Target, a MoaD/ThiS family protein from a Planctomycetaceae bacterium: MANVTFHLEAQLRHLAQADQTTLELPEGASLIEGLQQLASKQPELAKYLVDADNNVQRSLLIVLNNQPVVPSDAAKHALNDGAEVVLLPPISGG

Starting nanobody, numbered sequentially along the chain: QVQLQESGGGLVQAGGSLRLSCAASGRTSSINIMGWFRQAPGKEREFVAAIKWSDGSTKYVDSVKGRFTISRDNSKNTVYLEMNSLKPEDTAVYYCGASSLSSLVTNLELLYDYWGQGTQVTVSS

Folding the sequences together gives this model.
């Protein structure tokens, strides 16, 4: 099992009323699997993380272990124990 | 709009010390993190240190730990970088940056929203 910390920025922080949450995921889980699990456990975040087909929202900014990851590549990145994932949704309104 | 102004750079011999300052002005209420990056000629801007506005927590790149200290003055919207035991490899233009991020776990320059003009630090051997 791997402990993965998701850092919730901007609107995600407000919706969750928290700066971060940690999930325990199977070893070798992909970033997309981690985001899907997060959306399931915290439904208030779901629409910013995944779309109706359960794919990663294209507008989500993702930084995995200090490296930017394009949403369409989320399936290609594994989440190891101690992984840090920063999530920044697009600025709404304006 | 936020403006950042660095000061305190200069020429110093190896083993010496400098104190950099960065004053923030404008709409500073959205700033959660202020930090220092540096850029040597021909290199990309690299992270040095950052401080979280709300609680004063800090993060440093390993190469400066124990030698540099970042701090802030709550009343002046100003952060400082105390640089001790300076080495020639510390020679760079030092930039102050500000970010709306709430967490110090990342040190990527792309996540900083505002930048100063930079101040030169030159460490002679």
């Amino acid at each position: 099992m791997a402990n993965v910390t998701f850092h919730l920025e901007a609107q995600l922080r407000h919706l969750a009323q928290a700066d971060q949450t940690t999930l325990e995921l199977p070893e070798g889980a992909s970033l997309i699997e981690g985001l899907q699990q997060l959306a399931s456990k915290q439904p208030e975040l779901a629409k910013y993380l995944v779309d109706a087909d359960n794919n990663v929202q294209r507008s989500l900014l993702i930084v995995l272990n200090n490296q930017p990851v394009v949403p369409s590549d989320a399936a290609k990145h594994a989440l190891n124990d101690g992984a840090e994932v920063v999530l920044l949704p697009p600025i709404s309104g304006g | 709009q936020v403006q950042l102004q660095e000061s305190g750079g200069g020429l110093v011999q190896a083993g010496g010390s400098l104190r950099l300052s960065c004053a923030a002005s404008g709409r500073t209420s959205s700033i959660n993190i202020m930090g220092w990056f540096r850029q040597a000629p021909g290199k990309e801007r690299e992270f040095v240190a950052a401080i979280k506005w709300s609680d004063g927590s800090t993060k440093y790149v390993d190469s400066v730990k124990g030698r540099f200290t970042i701090s802030r003055d709550n009343s002046k919207n100003t952060v400082y970088l105390e640089m001790n035991s300076l080495k020639p490899e510390d020679t760079a233009v030092y930039y102050c940056g500000a970010s709306s991020l709430s967490s110090l776990v990342t040190n990527l320059e792309l996540l900083y929203d505002y930048w100063g003009q930079g101040t030169q630090v030159t460490v002679s051997s």

All structures and binding changes here were computed predictions, not measurements.

## Design 1

The first edits were p.Leu101Ser, p.Ser102Gly, p.Leu110Met and p.Leu111Ser, all in the binder's CDR3 loop. Ser102 had hydrogen-bonded to target Glu9 and Arg13, while leucines 101, 110 and 111 rested on target Glu9, Pro68 and Leu61, respectively. With these edits, the parent sequence was predicted to remain by far the better binder. No reliable pose emerged, perhaps because so much packing surface was removed.

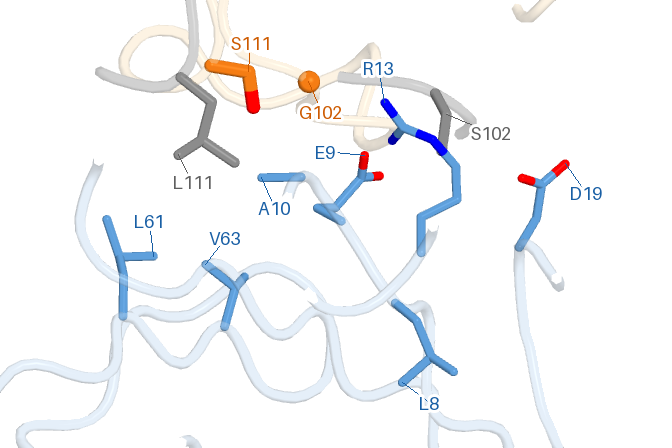
Edits p.Ser102Gly and p.Leu111Ser overlaid on the parent pose near target Glu9, Arg13 and Leu61, with old side chains gray, new ones orange and target residues blue. Throughout, dashed lines are the polar contacts of just the one model drawn; some don't hold up in repeat predictions, and the text doesn't count them.

## Design 2

Here p.Leu101Phe and p.Ser102Tyr replaced the leucine against target Glu9 and the serine bonded to target Glu9 and Arg13. The variant was classed as lowering predicted affinity. Its placement was uncertain, but two adjacent rings may have crowded the site.

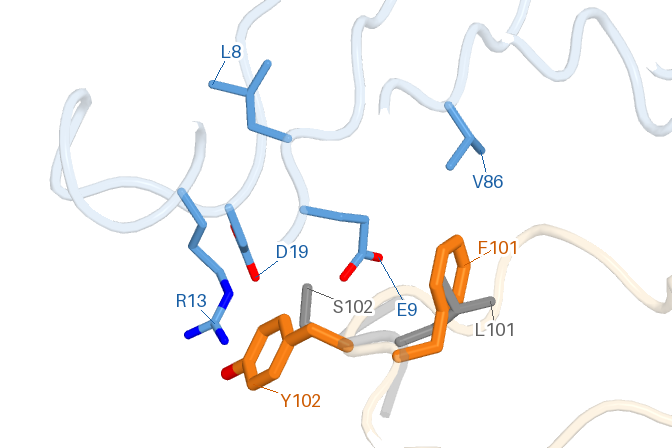
Edits p.Ser102Tyr and p.Leu101Phe near target Glu9, Arg13 and Val86.

## Design 3

Edits p.Ser102Thr and p.Asn107Gly changed two hydrogen-bonding residues, one facing target Glu9 and Arg13, the other target Asn66. Under this variant, the modelled interaction was disfavoured. No dependable pose resulted. Glycine cannot make a side-chain hydrogen bond and loosens a loop, either of which could have hurt.

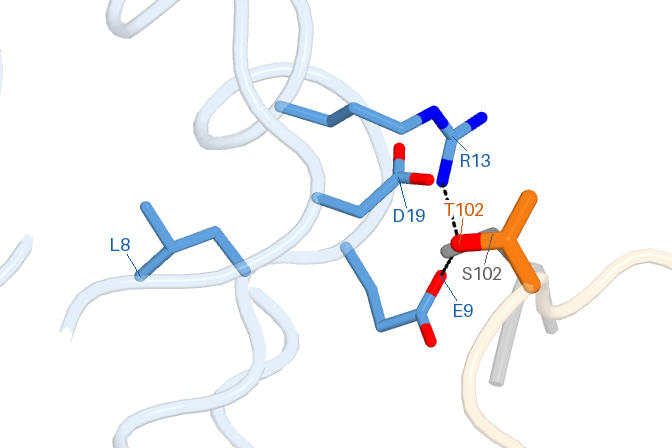
Edit p.Ser102Thr near target Glu9 and Arg13.

## Design 4

This design combined p.Asn32Ile in CDR1 with p.Ser102Trp, p.Asn107Phe and p.Leu110Ile. Asn32 had grazed target Arg13, Ser102 and Asn107 had bonded to target Glu9, Arg13 and Asn66, and Leu110 lay on target Pro68. Predicted engagement faded sharply. The pose was unresolved, and trading three polar side chains for hydrophobic ones may have sacrificed too many hydrogen bonds.

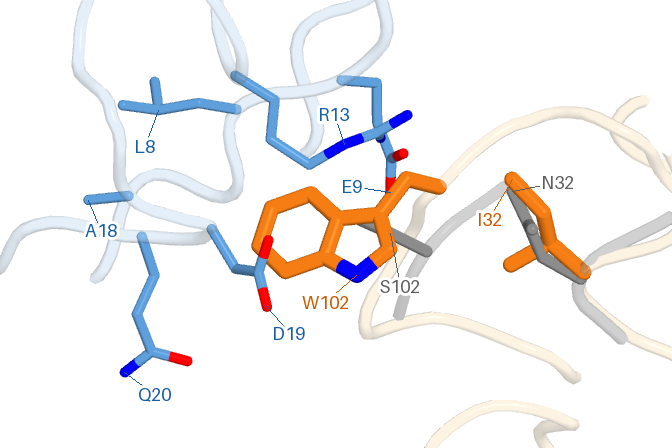
Edits p.Ser102Trp and p.Asn32Ile overlaid on the parent pose near target Arg13 and Asp19.

## Design 5

Next came p.Asn32Lys, p.Leu101Ile, p.Leu110Gln and p.Leu111Arg. The old residues had brushed target Arg13 and packed against target Glu9, Pro68 and Leu61, in that order. The binder ended up binding much worse in the prediction, with no convincing pose. Arginine plausibly suited the hydrophobic patch around target Leu61 poorly.

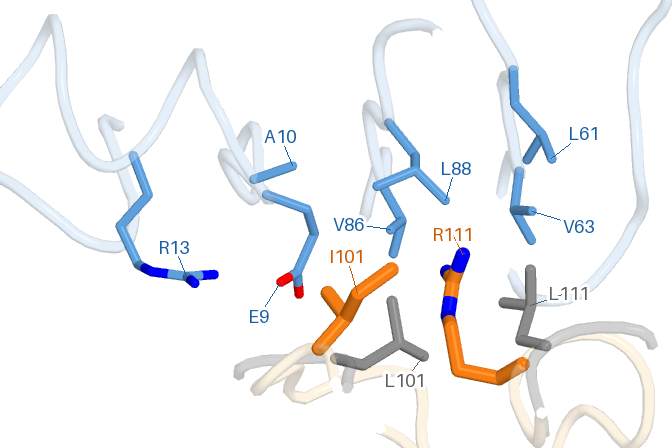
Edits p.Leu111Arg and p.Leu101Ile overlaid on the parent pose near target Glu9, Leu61 and Val63.

## Design 6

Edits p.Asn32Gln and p.Ser102Glu altered a glancing contact with target Arg13 and the serine bridging target Glu9 and Arg13. The computed binding call was a large loss. Without a trustworthy pose, one guess is that target Glu9 and Asp19 repelled the new carboxylate, despite the nearby arginine.

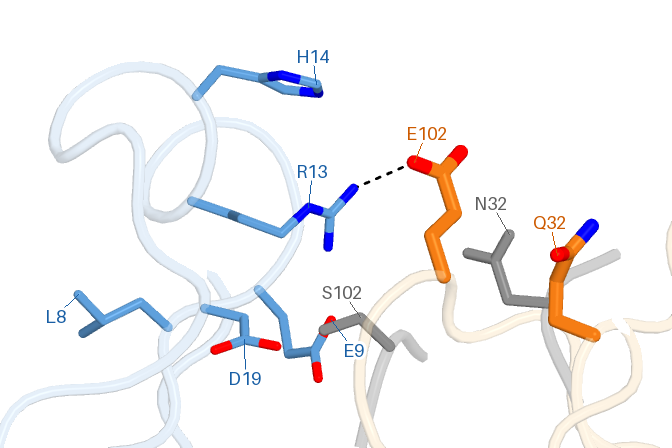
Edits p.Ser102Glu and p.Asn32Gln near target Glu9, Arg13 and Asp19.

## Design 7

The edits were p.Leu101Lys, p.Ser102Tyr, p.Val105Thr and p.Leu111Met. Leu101 and Ser102 had shared target Glu9, with Ser102 also reaching target Arg13, while Val105 and Leu111 covered target His7 and Leu61. The parent sequence was expected to outperform this variant by a wide margin. Contacts could not be assigned, though making two packing residues polar may have contributed.

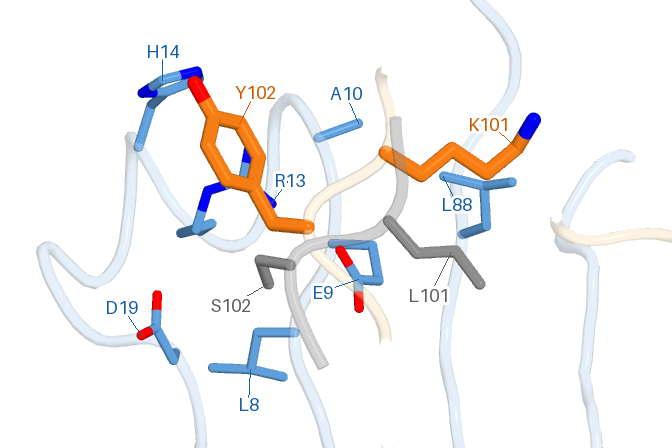
Edits p.Ser102Tyr and p.Leu101Lys overlaid on the parent pose near target Glu9 and Arg13.

## Design 8

Edit p.Lys52Arg changed a CDR2 residue with no steady target contact, and p.Ser103Tyr one that only skimmed target His7 and Glu9. The variant was rated as strongly lowering predicted affinity. No clear pose formed; position 103 may have lacked room for a ring.

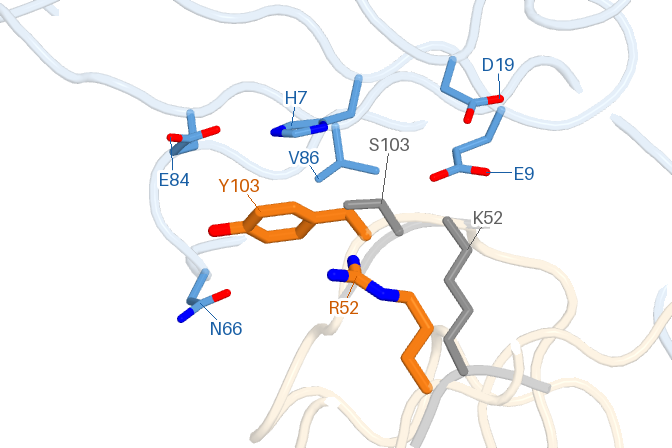
Edits p.Ser103Tyr and p.Lys52Arg near target His7 and Glu9.

## Design 9

This design carried p.Ser102Phe, p.Asn107Thr, p.Leu110Met and p.Leu111Phe. Ser102 had bonded to target Glu9 and Arg13, Asn107 to target Asn66, and the leucines lay on target Pro68 and Leu61. Under this variant, the modelled interaction was strongly favoured, and it became the parent sequence.

Phe102 gave up the serine's side-chain hydrogen bonds but kept the backbone bond to target Glu9 and packed against target Arg13 and Asp19. Thr107 preserved the bonds to target Asn66, while Met110 only grazed target Pro68. Phe111 settled on target Val63 and Leu88 instead of Leu61. Elsewhere in the binder, Ser103 gained a hydrogen bond to target Glu9, and Val105 reached target Val86.

Rings can lie along an arginine side chain or cover aliphatic residues on a strand, so better packing around preserved hydrogen bonds was a likely explanation. No single edit could be credited.

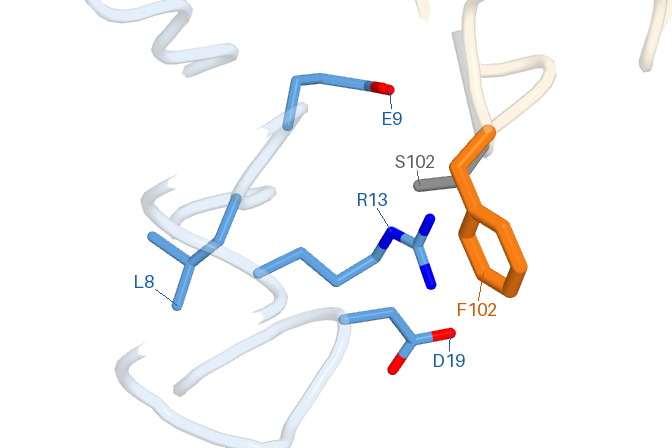
Edit p.Ser102Phe near target Glu9, Arg13 and Asp19.

## Design 10

Edits p.Phe102Tyr, p.Ser103Arg, p.Thr107Ile and p.Leu108Phe followed. Phe102 had lain against target Arg13 and Asp19, Ser103 and Thr107 had bonded to target Glu9 and Asn66, and Leu108 touched target Val63, Asn66 and Pro68. Predicted engagement fell steeply, leaving no reliable pose. Every replacement was larger, so crowding was plausible.

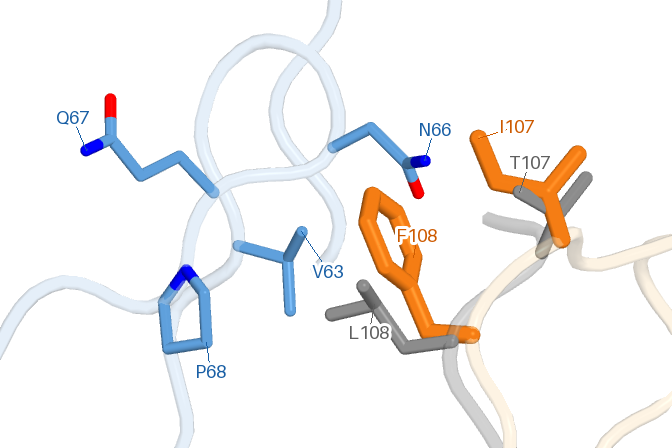
Edits p.Leu108Phe and p.Thr107Ile overlaid on the parent pose near target Val63, Asn66 and Pro68.

## Design 11

Here p.Phe102Leu replaced the ring on target Arg13 and Asp19, and p.Thr106Ile the threonine bonded to target Asn66. The binder came out far weaker in the prediction. The pose was uncertain, but losing both a flat packing face and a hydroxyl could explain it.

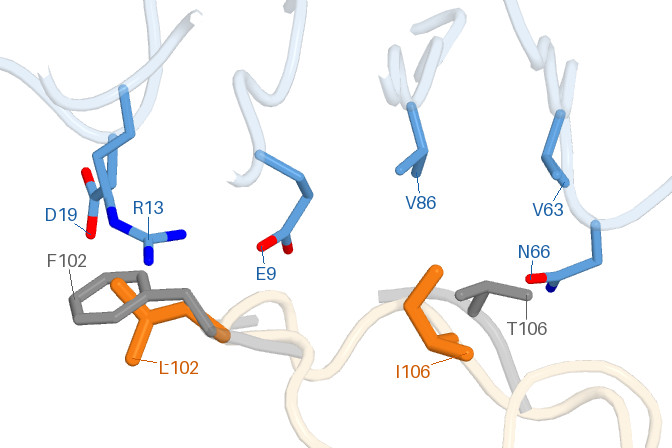
Edits p.Phe102Leu and p.Thr106Ile near target Arg13, Asp19 and Asn66.

## Design 12

Edits p.Ile31Thr in CDR1 and p.Asp113Ser in CDR3 changed residues without steady target contacts. The computed binding call was a gain, and both edits were carried into the parent sequence. Neither new residue touched the target consistently, so contacts did not explain the result. An indirect effect on loop shape or charge was possible.

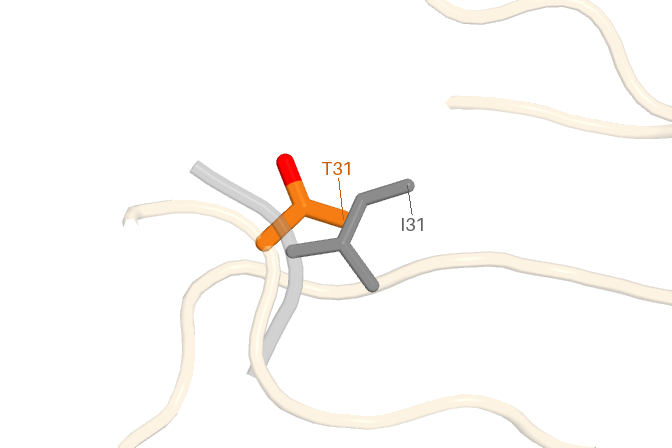
Edit p.Ile31Thr, with no target residue close enough to draw.

## Design 13

Edit p.Val105Ala shortened the residue on target His7 and Val86, and p.Thr107Ile replaced a hydrogen-bond partner of target Asn66. The parent sequence was predicted to stay the better binder.

Ala105 still touched target His7 but no longer Val86. Ile107 kept the backbone bond to target Asn66, with packing in place of the side-chain bond. Binder Ser103 traded a hydrogen bond to target Glu9 for bonding and packing with target His7. The new contacts apparently did not repay those lost.

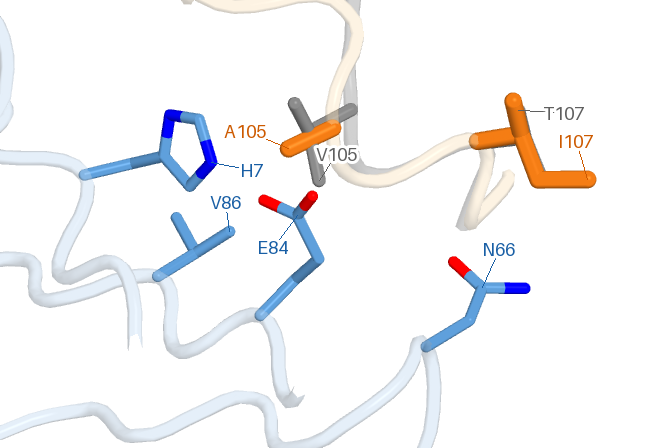
Edits p.Val105Ala and p.Thr107Ile near target His7, Asn66 and Val86.

## Design 14

Edits p.Leu101Arg and p.Ser103Val replaced the leucine on target Glu9 and Leu88 and the serine bonded to target Glu9. The variant was classed as greatly lowering predicted affinity, and had no dependable pose. Arginine might have paired with the glutamate, but it also put charge beside target Leu88, while valine lacked serine's hydroxyl.

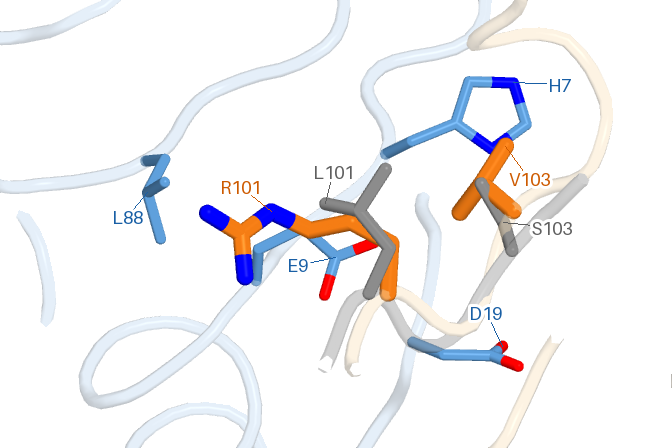
Edits p.Leu101Arg and p.Ser103Val near target Glu9 and Leu88.

## Design 15

This design paired p.Phe102Leu, at the contact with target Glu9, Arg13 and Asp19, with p.Thr107Tyr, at the bonds to target Asn66. Under this variant, the modelled interaction was heavily disfavoured.

Tyr107 kept hydrogen bonding to target Asn66 and added packing. Leu102 retained target Glu9 and Arg13 but lost Asp19, and binder Ser103 lost a hydrogen bond to target Glu9. That suggested a poorer fit around position 102, though the tyrosine could not be cleared.

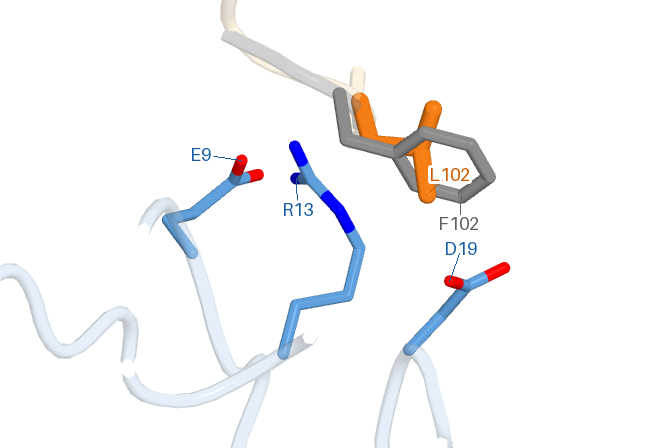
Edit p.Phe102Leu near target Glu9, Arg13 and Asp19.

## Design 16

The edits were p.Leu101Tyr, p.Ser103Tyr, p.Thr106Val and p.Thr107Asn. Leu101 had packed on target Glu9 and Leu88, Ser103 bonded to target Glu9, and both threonines bonded to target Asn66, with Thr106 also touching target Val86. Predicted engagement dropped markedly. No clear pose remained, possibly because two tyrosines crowded target Glu9 and position 106 lost its hydroxyl.

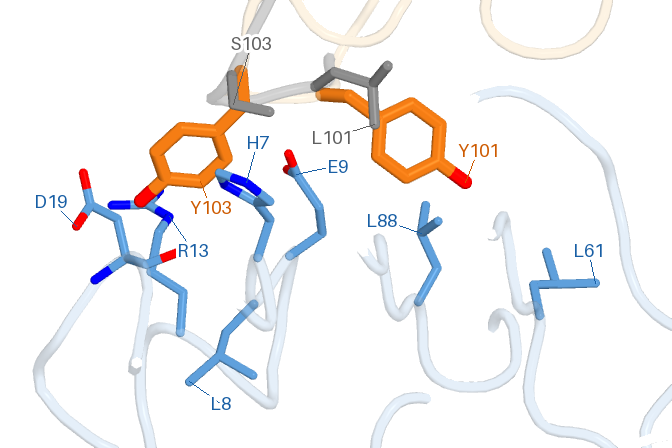
Edits p.Leu101Tyr and p.Ser103Tyr overlaid on the parent pose near target His7, Glu9 and Leu88.

## Design 17

Edits p.Leu101Tyr, p.Phe102Asp, p.Val105Thr and p.Thr106Gln affected packing on target Glu9 and Leu88, Arg13 and Asp19, His7 and Val86, and a bond to target Asn66, respectively. The binder ended up with much poorer predicted binding and no convincing pose. Lost hydrophobic surface and a carboxylate near two target acids were both plausible causes.

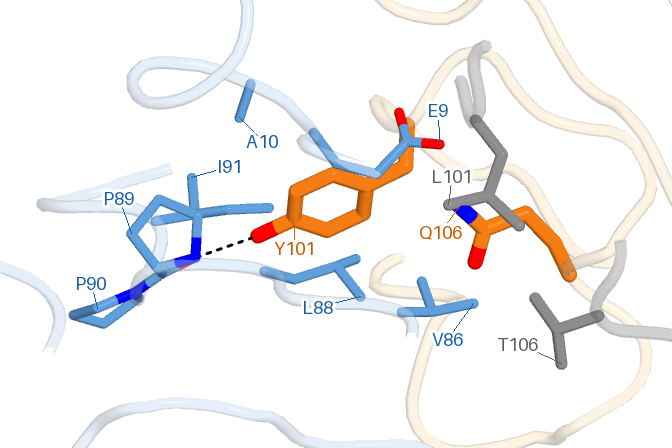
Edits p.Leu101Tyr and p.Thr106Gln near target Glu9, Val86 and Leu88.

## Design 18

This design combined p.Leu101Ile, p.Phe102Asn, p.Thr106Ala and p.Leu108Tyr. Leu101 had touched target Glu9 and Leu88, Phe102 target Glu9, Arg13 and Asp19, Thr106 target Asn66 and Val86, and Leu108 target Val63, Asn66 and Pro68. The computed binding call was a heavy loss. With the pose unresolved, the missing ring at 102, missing hydroxyl at 106 and extra bulk at 108 all remained suspects.

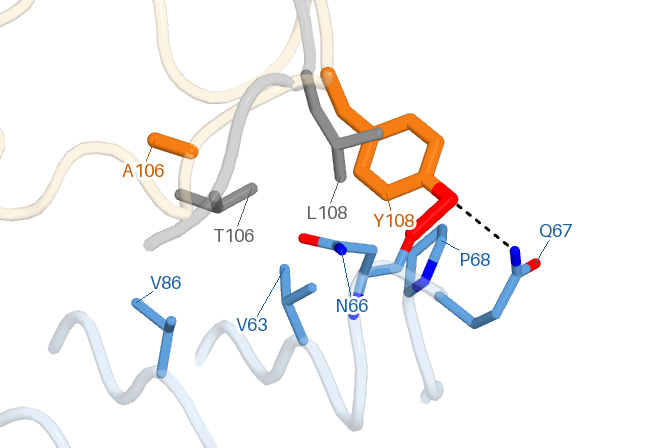
Edits p.Leu108Tyr and p.Thr106Ala near target Val63, Asn66 and Pro68.

## The final sequence and what the target wanted

The best overall was design 12: QVQLQESGGGLVQAGGSLRLSCAASGRTSSTNIMGWFRQAPGKEREFVAAIKWSDGSTKYVDSVKGRFTISRDNSKNTVYLEMNSLKPEDTAVYYCGASSLFSLVTTLEMFYSYWGQGTQVTVSS

It carried p.Ile31Thr, p.Ser102Phe, p.Asn107Thr, p.Leu110Met, p.Leu111Phe and p.Asp113Ser. Its predicted binding was far better than the start's, with moderate confidence in the interface.

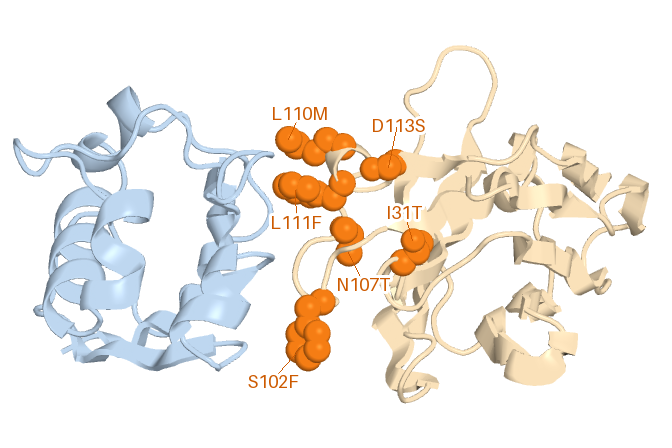
The final complex, with the target pale blue, the binder pale orange and side chains that differ from the start as orange spheres.

CDR3 carried the interface. The predictions favoured small hydroxyl side chains at its polar contacts: Ser103 for target Glu9, and Thr106 and Thr107 for target Asn66, supported by backbone bonds from binder positions 102, 103 and 107.

Around these, they favoured hydrophobic packing: Leu101 on target Glu9 and Leu88, Phe102 on target Arg13 and Asp19, Val105 on target His7 and Val86, Leu108 on target Val63, Asn66 and Pro68, and Phe111 on target Val63 and Leu88.

They disfavoured designs with charge at binder positions 101, 102 or 111, larger side chains at 103 or 108, or no hydroxyl at 106. Aromatic character alone did not suffice at 102, since every design with tyrosine or tryptophan there fared worse. Because edits always came in groups, these preferences were inferred from combinations and remained unproven for any single residue.